# A minibinder against a glyoxalase-like protein, one substitution at a time

Let's begin with the surface our binder covers. On one side is a short helix where acidic side chains sit among leucines and an isoleucine. Nearby are largely hydrophobic strands, and another helix offering serine, tryptophan and basic residues. This surface belongs to a glyoxalase-like domain-containing protein from Actinomycetes.

Here is the target: MTGTHDAGTWEILRQVVIGARDLDKTGQQLREALNLAPGFADPLLEDIGLADETLAVGPQAFLEIVAPLDETVSLARWIRKGGGEGGYALSIQVSNIEPYLERAAAADVRTVADLEAYGHRIVQLHPGDLGLLVELDEIPDADEWFWDQTEKEVSLDPRVDDILGVDVSSPDPAKTAALWAEVFGKKLDSAQSLSIALGSRAVSFVPGERSMLSAVDLAASIGANTVEPGLIVGGVEFRIHPG

And here is the starting minibinder, 74 residues long: MSEVEKKIQEVLEVLEANGSEADKAAYELLTNVPIVREEIAPRIRQGMPTPELIKLLYYFYIEKQMGKYYGWNN

Folding the sequences together gives this model.
């Protein structure tokens, strides 16, 4: 059973979250640059002083922008103390959450939140430990995700149709990479490149003064123009690769 | 008892029955933090069902946890 050597455990990198100052401005920049349809929002976030837009990037991946509505919320403080906007969080679907929680505990990675919603266990791992807010979402069906029943507009001609991977910046990228590899039960790629594979997608660990998600690798849609200089939106670099 | 107070009691009973750490934190927020009640009451008047009210309480719980770690409590 070659496709099931990890049948009890697998991961899907589902959603990248950008912490931005201005939701409408950042959302428009991404939609225009990537030719994406308008996203959807969770209006309950307004009750805790946040607003969002979640953009579909192809059928399986999502790019969310979250912005503070006032300066008292934790996201506003993260933006101020970190020196600006940037990649704030990552959501990873897991088939079985328990092995990840066991490895996280063994590695002294703390839990910020542990709850059940939509019939699924959701655990947020401490950003002070992993260098990024990582959410694990236990959904054993790989074809299922939280937004399946959400009405979504679809671009007729998107420039991109998938997320291939992300960069996580860190003052000590080797230490961060080793910790992620332990928590996810993965091997680090070669000594020349610090990365782990989460299914078909990769997380790479790069040097930077700030611990955050610093870049997103995107797959160009079939037939889309891939000649693009670097694109920075919300403090995150977006790189488009040939399909 | 007002309709709002009846719904709050219903939500508290569900949280107590569930009993997770998040449910206990939500219970404390709803009973002890006036701004949380101020946000919840209008949603109850709008007819928001108990599972959605609990989701909102979980958002308050998560924001409280993040505030401890990003220092917004200063």
């Amino acid at each position: 059973m070659t496709g099931t050597h990890d049948a009890g455990t697998w991961e899907i990198l589902r959603q990248v979250v950008i912490g931005a100052r201005d939701l409408d401005k950042t959302g428009q920049q991404l939609r225009e640059a990537l030719n994406l349809a308008p996203g959807f929002a969770d209006p309950l976030l307004e009750d805790i002083g946040l607003a969002d837009e979640t953009l579909a990037v192809g059928p399986q991946a999502f790019l969310e922008i979250v912005a503070p509505l006032d300066e008292t919320v934790s996201l506003a403080r993260w933006i101020r103390k970190g020196g600006g906007e940037g990649g704030y969080a990552l959501s990873i679907q897991v088939s079985n959450i328990e092995p990840y929680l066991e490895r996280a505990a063994a590695a002294d990675v703390r839990t910020v939140a542990d709850l059940e919603a939509y019939g699924h266990r959701i655990v947020q791992l401490h950003p002070g430990d992993l260098g990024l807010l990582v959410e694990l979402d236990e959904i054993p069906d790989a074809d299922e995700w939280f937004w399946d029943q959400t009405e979504k507009e679809v671009s007729l001609d998107p420039r991109v149709d998938d997320i291939l991977g992300v960069d996580v910046s860190s003052p000590d990228p080797a230490k961060t990479a080793a910790l992620w590899a332990e928590v996810f039960g993965k091997k680090l790629d070669s000594a020349q490149s610090l990365s782990i594979a989460l299914g078909s997608r990769a997380v790479s660990f790069v040097p930077g003064e700030r611990s955050m998600l610093s870049a997103v690798d995107l797959a160009a849609s079939i037939g889309a123009n891939t000649v693009e200089p670097g694109l920075i939106v919300g403090g995150v670099e977006f790189r488009i690769h040939p399909g | 008892m007002s309709e709002v107070e009846k719904k709050i009691q219903e939500v508290l009973e569900v949280l107590e029955a569930n009993g997770s750490e998040a449910d206990k934190a939500a219970y404390e927020l709803l009973t002890n933090v006036p701004i949380v009640r101020e946000e919840i009451a209008p949603r109850i008047r709008q007819g928001m069902p108990t599972p959605e009210l609990i989701k909102l309480l979980y958002y308050f719980y998560i924001e409280k946890q993040m505030g401890k770690y990003y220092g917004w409590n200063n």

Every structure and outcome I describe is computed, and none comes from an experiment. The binder makes most of its contacts through helix 4, with others from helices 2 and 3 and from loops. We'll rank a series of candidates, each carrying one substitution, against the best design so far, which I call the reference.

## Along helix 4 and the loop beyond it

With K55R, the binder may well bind the target more avidly, according to the prediction. Lys55, on helix 4, forms a salt bridge with the target's Asp42, lies against Leu44 and Tyr118, and hydrogen-bonds to that tyrosine. Arginine keeps all of this, while the binder's Ile62 gains contact with the target's Ala113. Perhaps the broad guanidinium group serves the same partners with better geometry. This candidate becomes the reference.

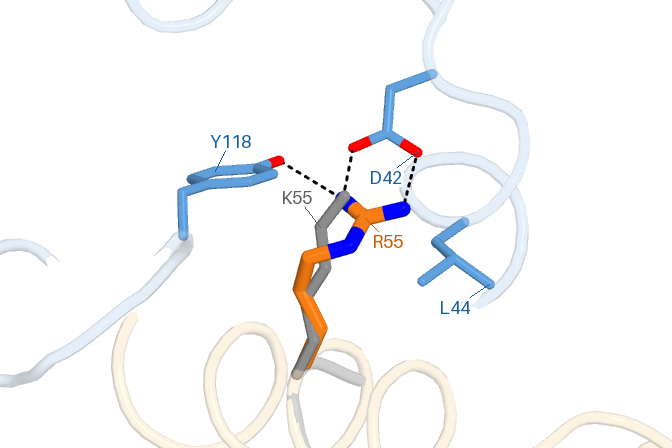
K55R beside the target's Asp42, Leu44 and Tyr118, with the old side chain gray, the new one orange and target residues blue. Here and below, any dashes link polar atoms that lie close in one sampled model; a bond that most other predictions lack is treated as absent in the text.

The W72I change seems to do nothing for predicted binding. In the reference, Trp72 sits in the loop after helix 4 and only grazes the target's Thr72 and Arg77. Isoleucine settles against Arg77, but that brings no evident advantage, so we keep tryptophan.

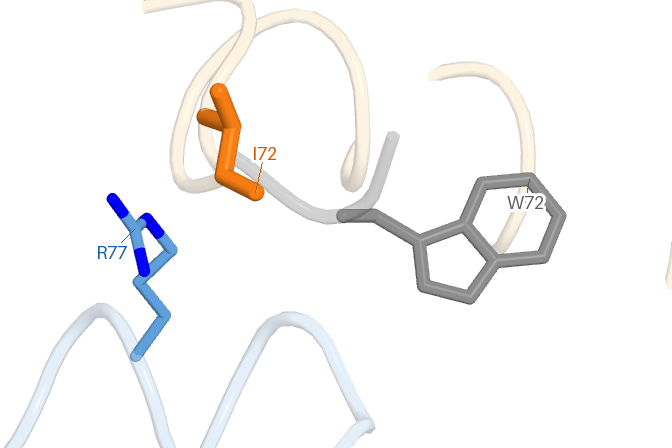
W72I near the target's Arg77, with the old binder laid onto the new pose.

I'd call Q65E a heavy loser for predicted binding. The binder's Gln65, on helix 4, hydrogen-bonds to the backbone of the target's Val112, whereas glutamate hardly reaches that residue. An amide can donate a hydrogen bond and a carboxylate cannot, and a charge is probably unwelcome beside this hydrophobic strand. Glutamine stays.

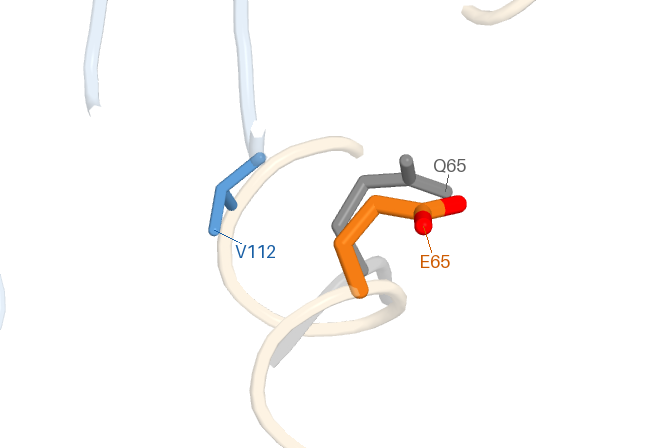
Q65E next to the target's Val112.

Applied to this binder, L56F is predicted to be severely detrimental to binding. Leu56, on helix 4, nestles against the target's Leu44 and Asp47. With phenylalanine, the binder can't be placed reliably, so I have no new contacts to describe. I suspect the rigid ring is too bulky for that space. We keep leucine.

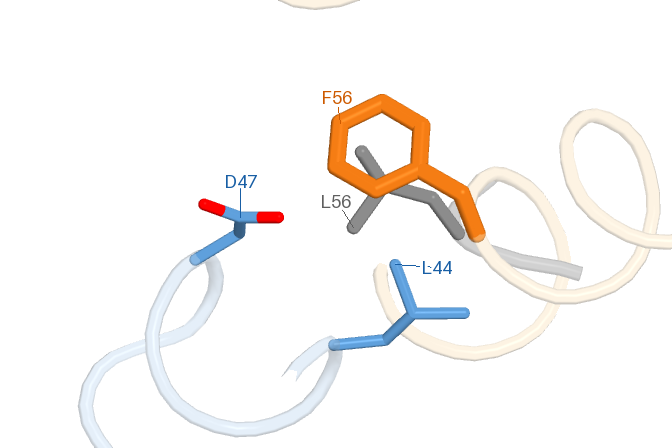
L56F with the target's Leu44 and Asp47.

With E63D, the modelled binder may well hold the target far less avidly. Glu63, on helix 4, rests against the target's Val73 and Ser74 and hydrogen-bonds to the serine's side chain and backbone. Aspartate keeps the bonds but loses the packing, and the binder's Tyr69 loses its hydrogen bond to the backbone of the target's Gly128. The shorter side chain may have to pull the helix out of position to reach the serine. Glutamate remains.

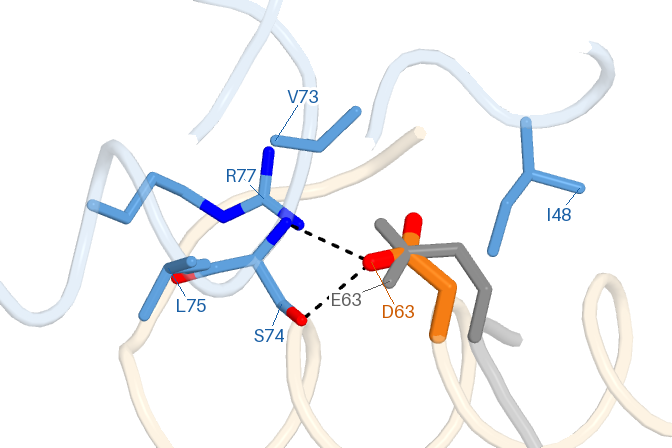
E63D among the target's Ile48, Val73, Ser74, Leu75 and Arg77.

The G71Y change seems to hurt predicted binding badly. Gly71, at the end of helix 4, only brushes the target's Arg77 and Lys81, yet tyrosine there leaves no trustworthy model of the complex. There may be no room for a ring, or the helix may need glycine's backbone freedom to turn into the loop. We keep glycine.

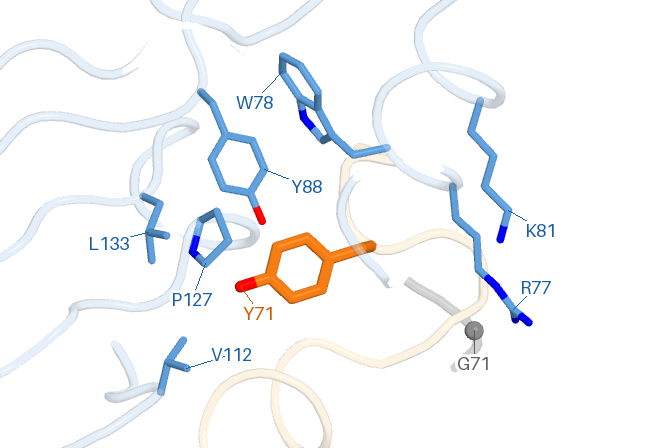
G71Y laid onto the earlier design's pose, near target residues including Arg77, Trp78 and Lys81.

I'd call M66S a loser by a wide margin in the computed ranking. The binder's Met66 reaches from helix 4 to the target's Val112 and Leu133. With serine, the binding arrangement becomes uncertain. A small polar group presumably can't cover that greasy patch, and methionine stays.

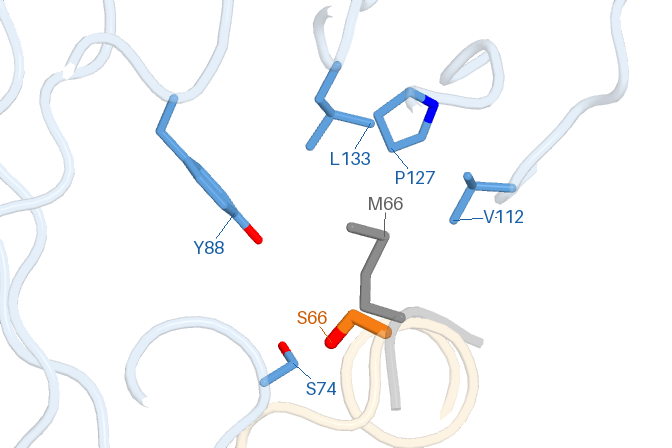
M66S laid onto the earlier design's pose, with the target's Ser74, Tyr88, Val112, Pro127 and Leu133.

## Around the target's acidic helix

Applied to this binder, E39K is predicted to be beneficial for binding. Glu39, on helix 3, holds a negative charge close to the target's Asp47. Lysine makes only glancing contact with that aspartate, and the binder's Ile62 picks up the target's Gln124. No salt bridge appears, so I read the gain as relief from repulsion. The reference is now E39K/K55R.

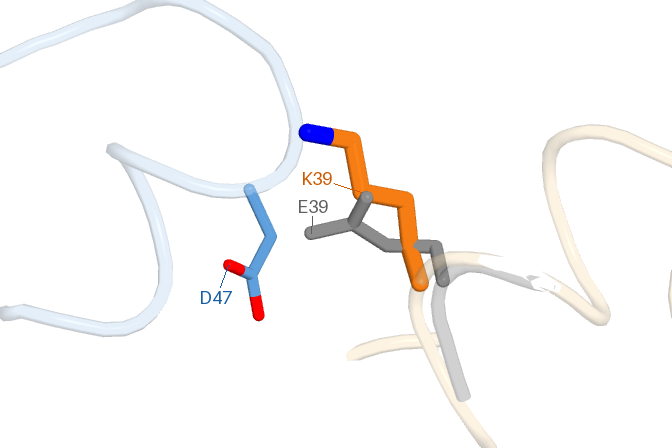
E39K opposite the target's Asp47.

With F60Q, the binder is expected to bind much less avidly. Phe60, on helix 4, leans on the target's Ile48, which glutamine scarcely meets. The binder's Arg55 also loses its packing against the target's Tyr118, as does the binder's Leu56 against the target's Leu44. The ring apparently helps seat this whole stretch of helix, and we retain it.

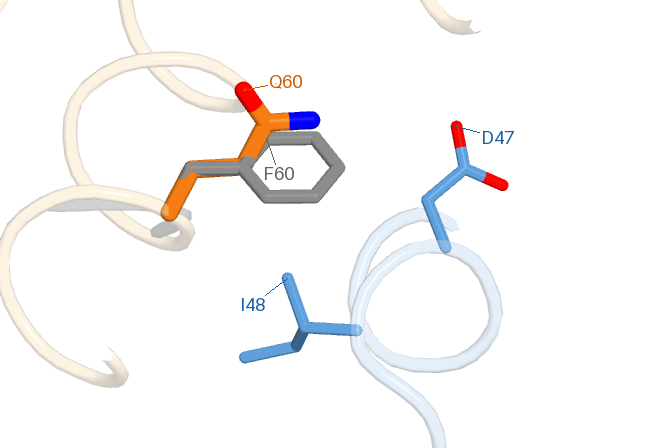
F60Q beside the target's Asp47 and Ile48.

The E52R change seems to hurt in the prediction. Glu52, early in helix 4, just skims the target's Leu44, while arginine lies against it. An added contact doesn't explain a loss, but it does warn us that positive charge near this acidic helix isn't always rewarded. Glutamate stays.

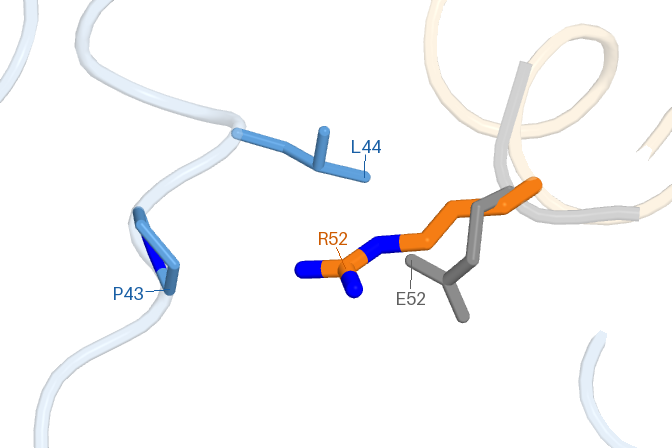
E52R near the target's Pro43 and Leu44.

I'd call Y59T a major loser for modelled binding. Tyr59, on helix 4, hydrogen-bonds to the target's Asp42 and spreads across Asp42, Leu44, Leu45 and Ile48. Threonine reaches only Ile48, and the binder's Gln65 loses its bond to the target's Val112 backbone. Threonine has a hydroxyl too, but probably lacks the length and surface to replace the ring. We keep tyrosine.

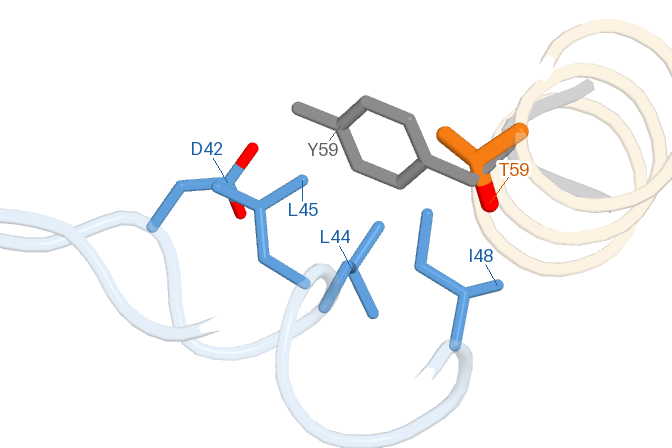
Y59T with the target's Asp42, Leu44, Leu45 and Ile48.

Applied to this binder, M48Y is predicted to benefit binding. From the loop before helix 4, both methionine and tyrosine contact the target's Leu44, so the differences lie elsewhere. The binder's Lys39 now rests on the target's Asp47, and the binder's Arg43 meets the target's Leu44 and hydrogen-bonds to its Pro43 backbone. In exchange, the binder's Arg55 leaves Leu44, and its Gln65 loses the bond to the target's Val112. My inference is that tyrosine brings helix 3 into a better fit. The reference becomes E39K/M48Y/K55R.

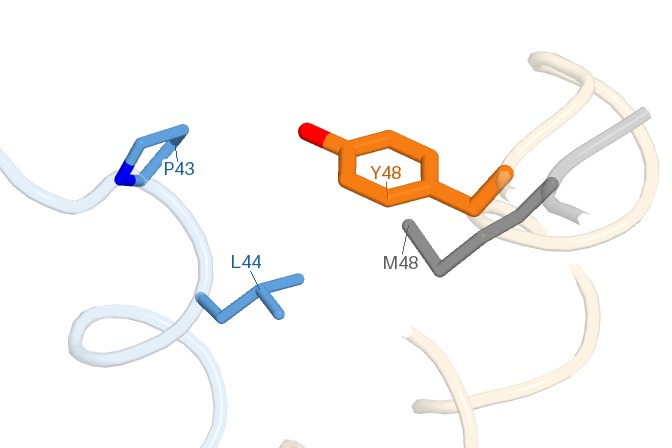
M48Y beside the target's Pro43 and Leu44.

With F60Q made in this new reference, the prediction again suggests far less avid binding. The binder's Phe60 now covers the target's Asp47 as well as Ile48, and glutamine gives no dependable placement of the binder. The same loss in two backgrounds strengthens the case for a large hydrophobic side chain, so phenylalanine stays.

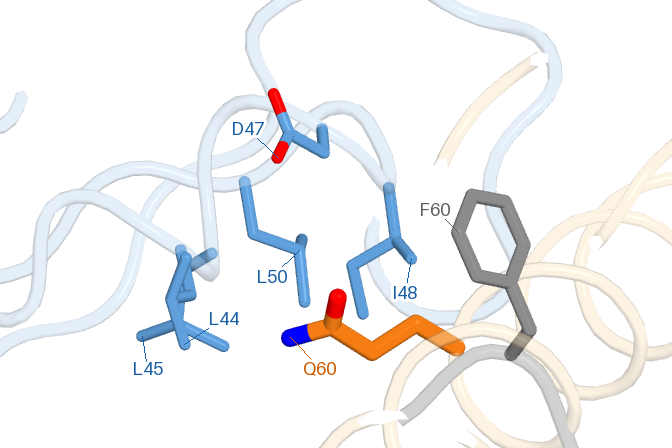
F60Q laid onto the earlier design's pose, among the target's Leu44, Leu45, Asp47, Ile48 and Leu50.

## The target's strands and their neighbors

The Y61V change seems to make no difference to computed binding. Tyr61, on helix 4, touches the target's Ala113, while valine finds no lasting partner. That contact looks dispensable, but with nothing gained, the reference stands.

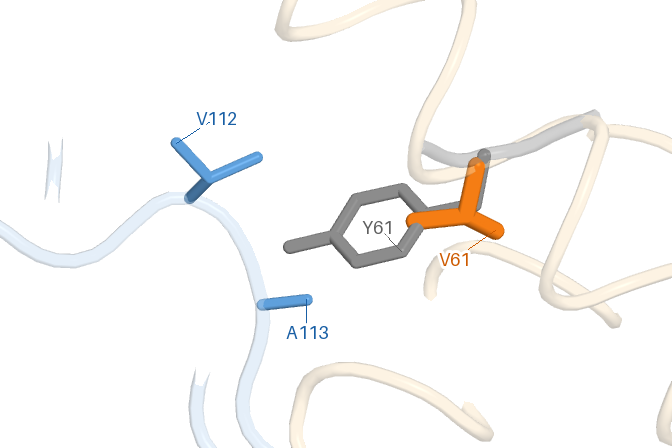
Y61V near the target's Val112 and Ala113.

I'd call Y69W neutral for predicted binding. Late in helix 4, Tyr69 lies across the target's His126, Pro127 and Gly128, and tryptophan covers the same residues. Either flat ring appears to suit this surface. We carry on with tyrosine.

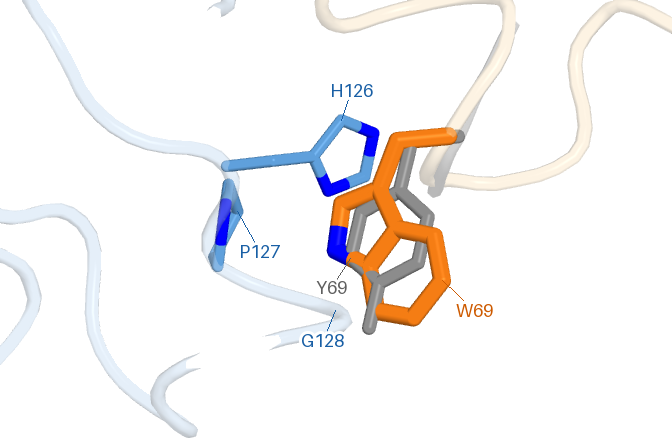
Y69W against the target's His126, Pro127 and Gly128.

Applied to this binder, E63F is predicted to be detrimental to binding. Phenylalanine gives up glutamate's hydrogen bonds to the target's Ser74 and sits against its Ile48 and Val73. Elsewhere, the binder's Gln65 regains its bond to the target's Val112, the binder's Trp72 meets the target's Val73 and Ser74, and the binder's Met66 loses the target's Leu133. Taken with the aspartate result, this suggests the position needs both reach and hydrogen bonding. Glutamate supplies both and stays.

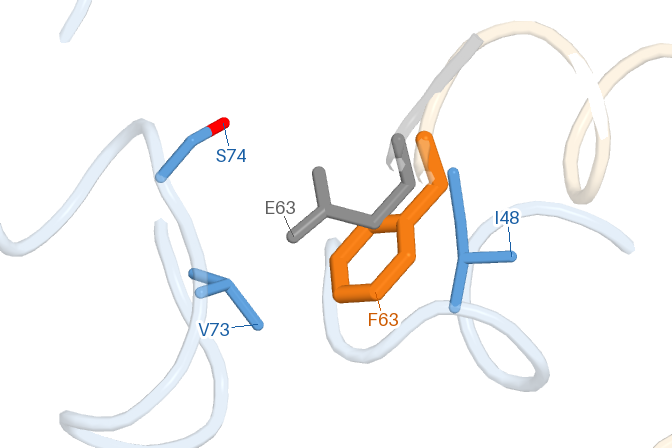
E63F with the target's Ile48, Val73 and Ser74.

With I62T, the binder may well bind just as before, by the prediction. Ile62, on helix 4, contacts the target's Ala113, whereas threonine only skirts Ala113, Leu115 and Gln124. This packing seems to matter little, which makes me wary of crediting the earlier gains to Ile62's added contacts. We keep isoleucine.

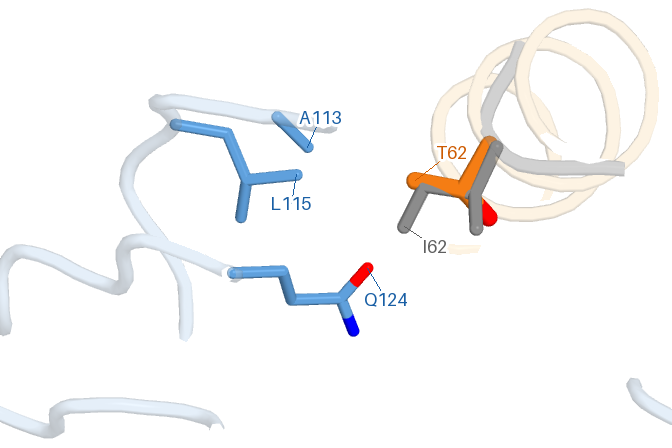
I62T near the target's Ala113, Leu115 and Gln124.

The M66F change seems to leave modelled binding where it is. The binder's Met66 now contacts the target's Val112, Pro127 and Leu133, and phenylalanine does likewise. Set beside the serine result, this suggests that hydrophobic bulk matters more here than exact shape. Methionine remains.

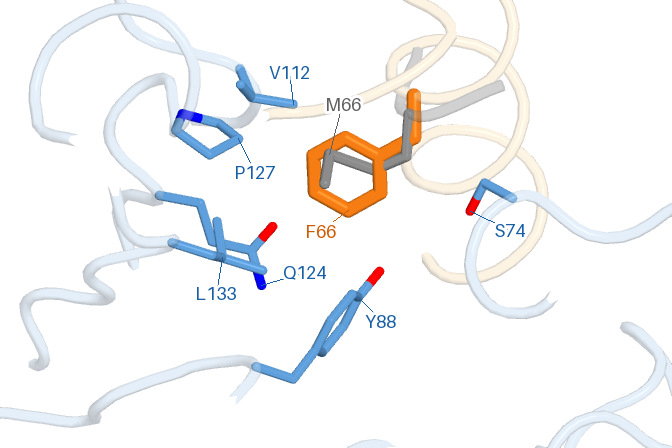
M66F among target residues including Val112, Pro127 and Leu133.

## The whole interface

The best design overall is E39K/M48Y/K55R, which ranks far above the start in predicted binding and has a confidently modelled interface.

Here is its sequence: MSEVEKKIQEVLEVLEANGSEADKAAYELLTNVPIVREKIAPRIRQGYPTPELIRLLYYFYIEKQMGKYYGWNN

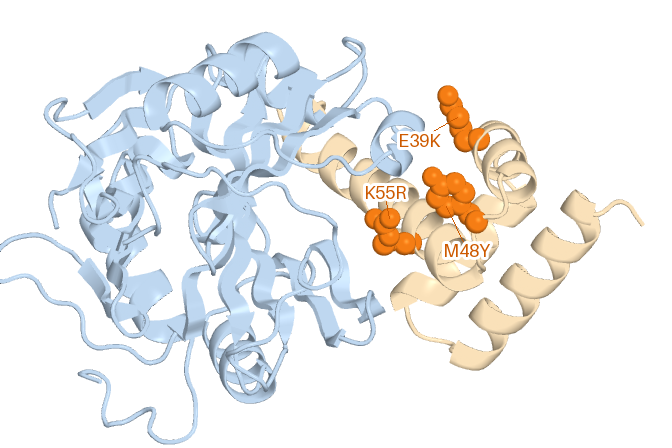
The final complex, with the target pale blue, the binder pale orange and the side chains changed by E39K/M48Y/K55R as orange spheres.

So what does this target want? The predictions favor a binder whose helix 4 carries the interface with well-fitted hydrophobic side chains. Against the target's acidic helix, that means leucine at binder position 56, tyrosine at 59 and phenylalanine at 60. Over the target's Val112 and Leu133, it means methionine or phenylalanine at 66.

Around that core, they favor specific partners: arginine at 55 for the target's Asp42 and Tyr118, glutamate at 63 for its Ser74, lysine at 39 near its Asp47, and tyrosine at 48 on its Leu44. Binder positions 61, 62 and 72 tolerate the smaller residues tried, and 69 accepts tyrosine or tryptophan. The binder's Ala22, Arg43, Tyr58, Tyr70 and Asn73 also make contacts, but no candidate tests them.

The predictions argue against acids at binder positions 39 and 65, arginine at 52, and aromatic rings in place of Leu56 or Gly71. They also disfavor shortening Glu63 or swapping it for a ring, and trading the large side chains at 59, 60 or 66 for smaller polar ones.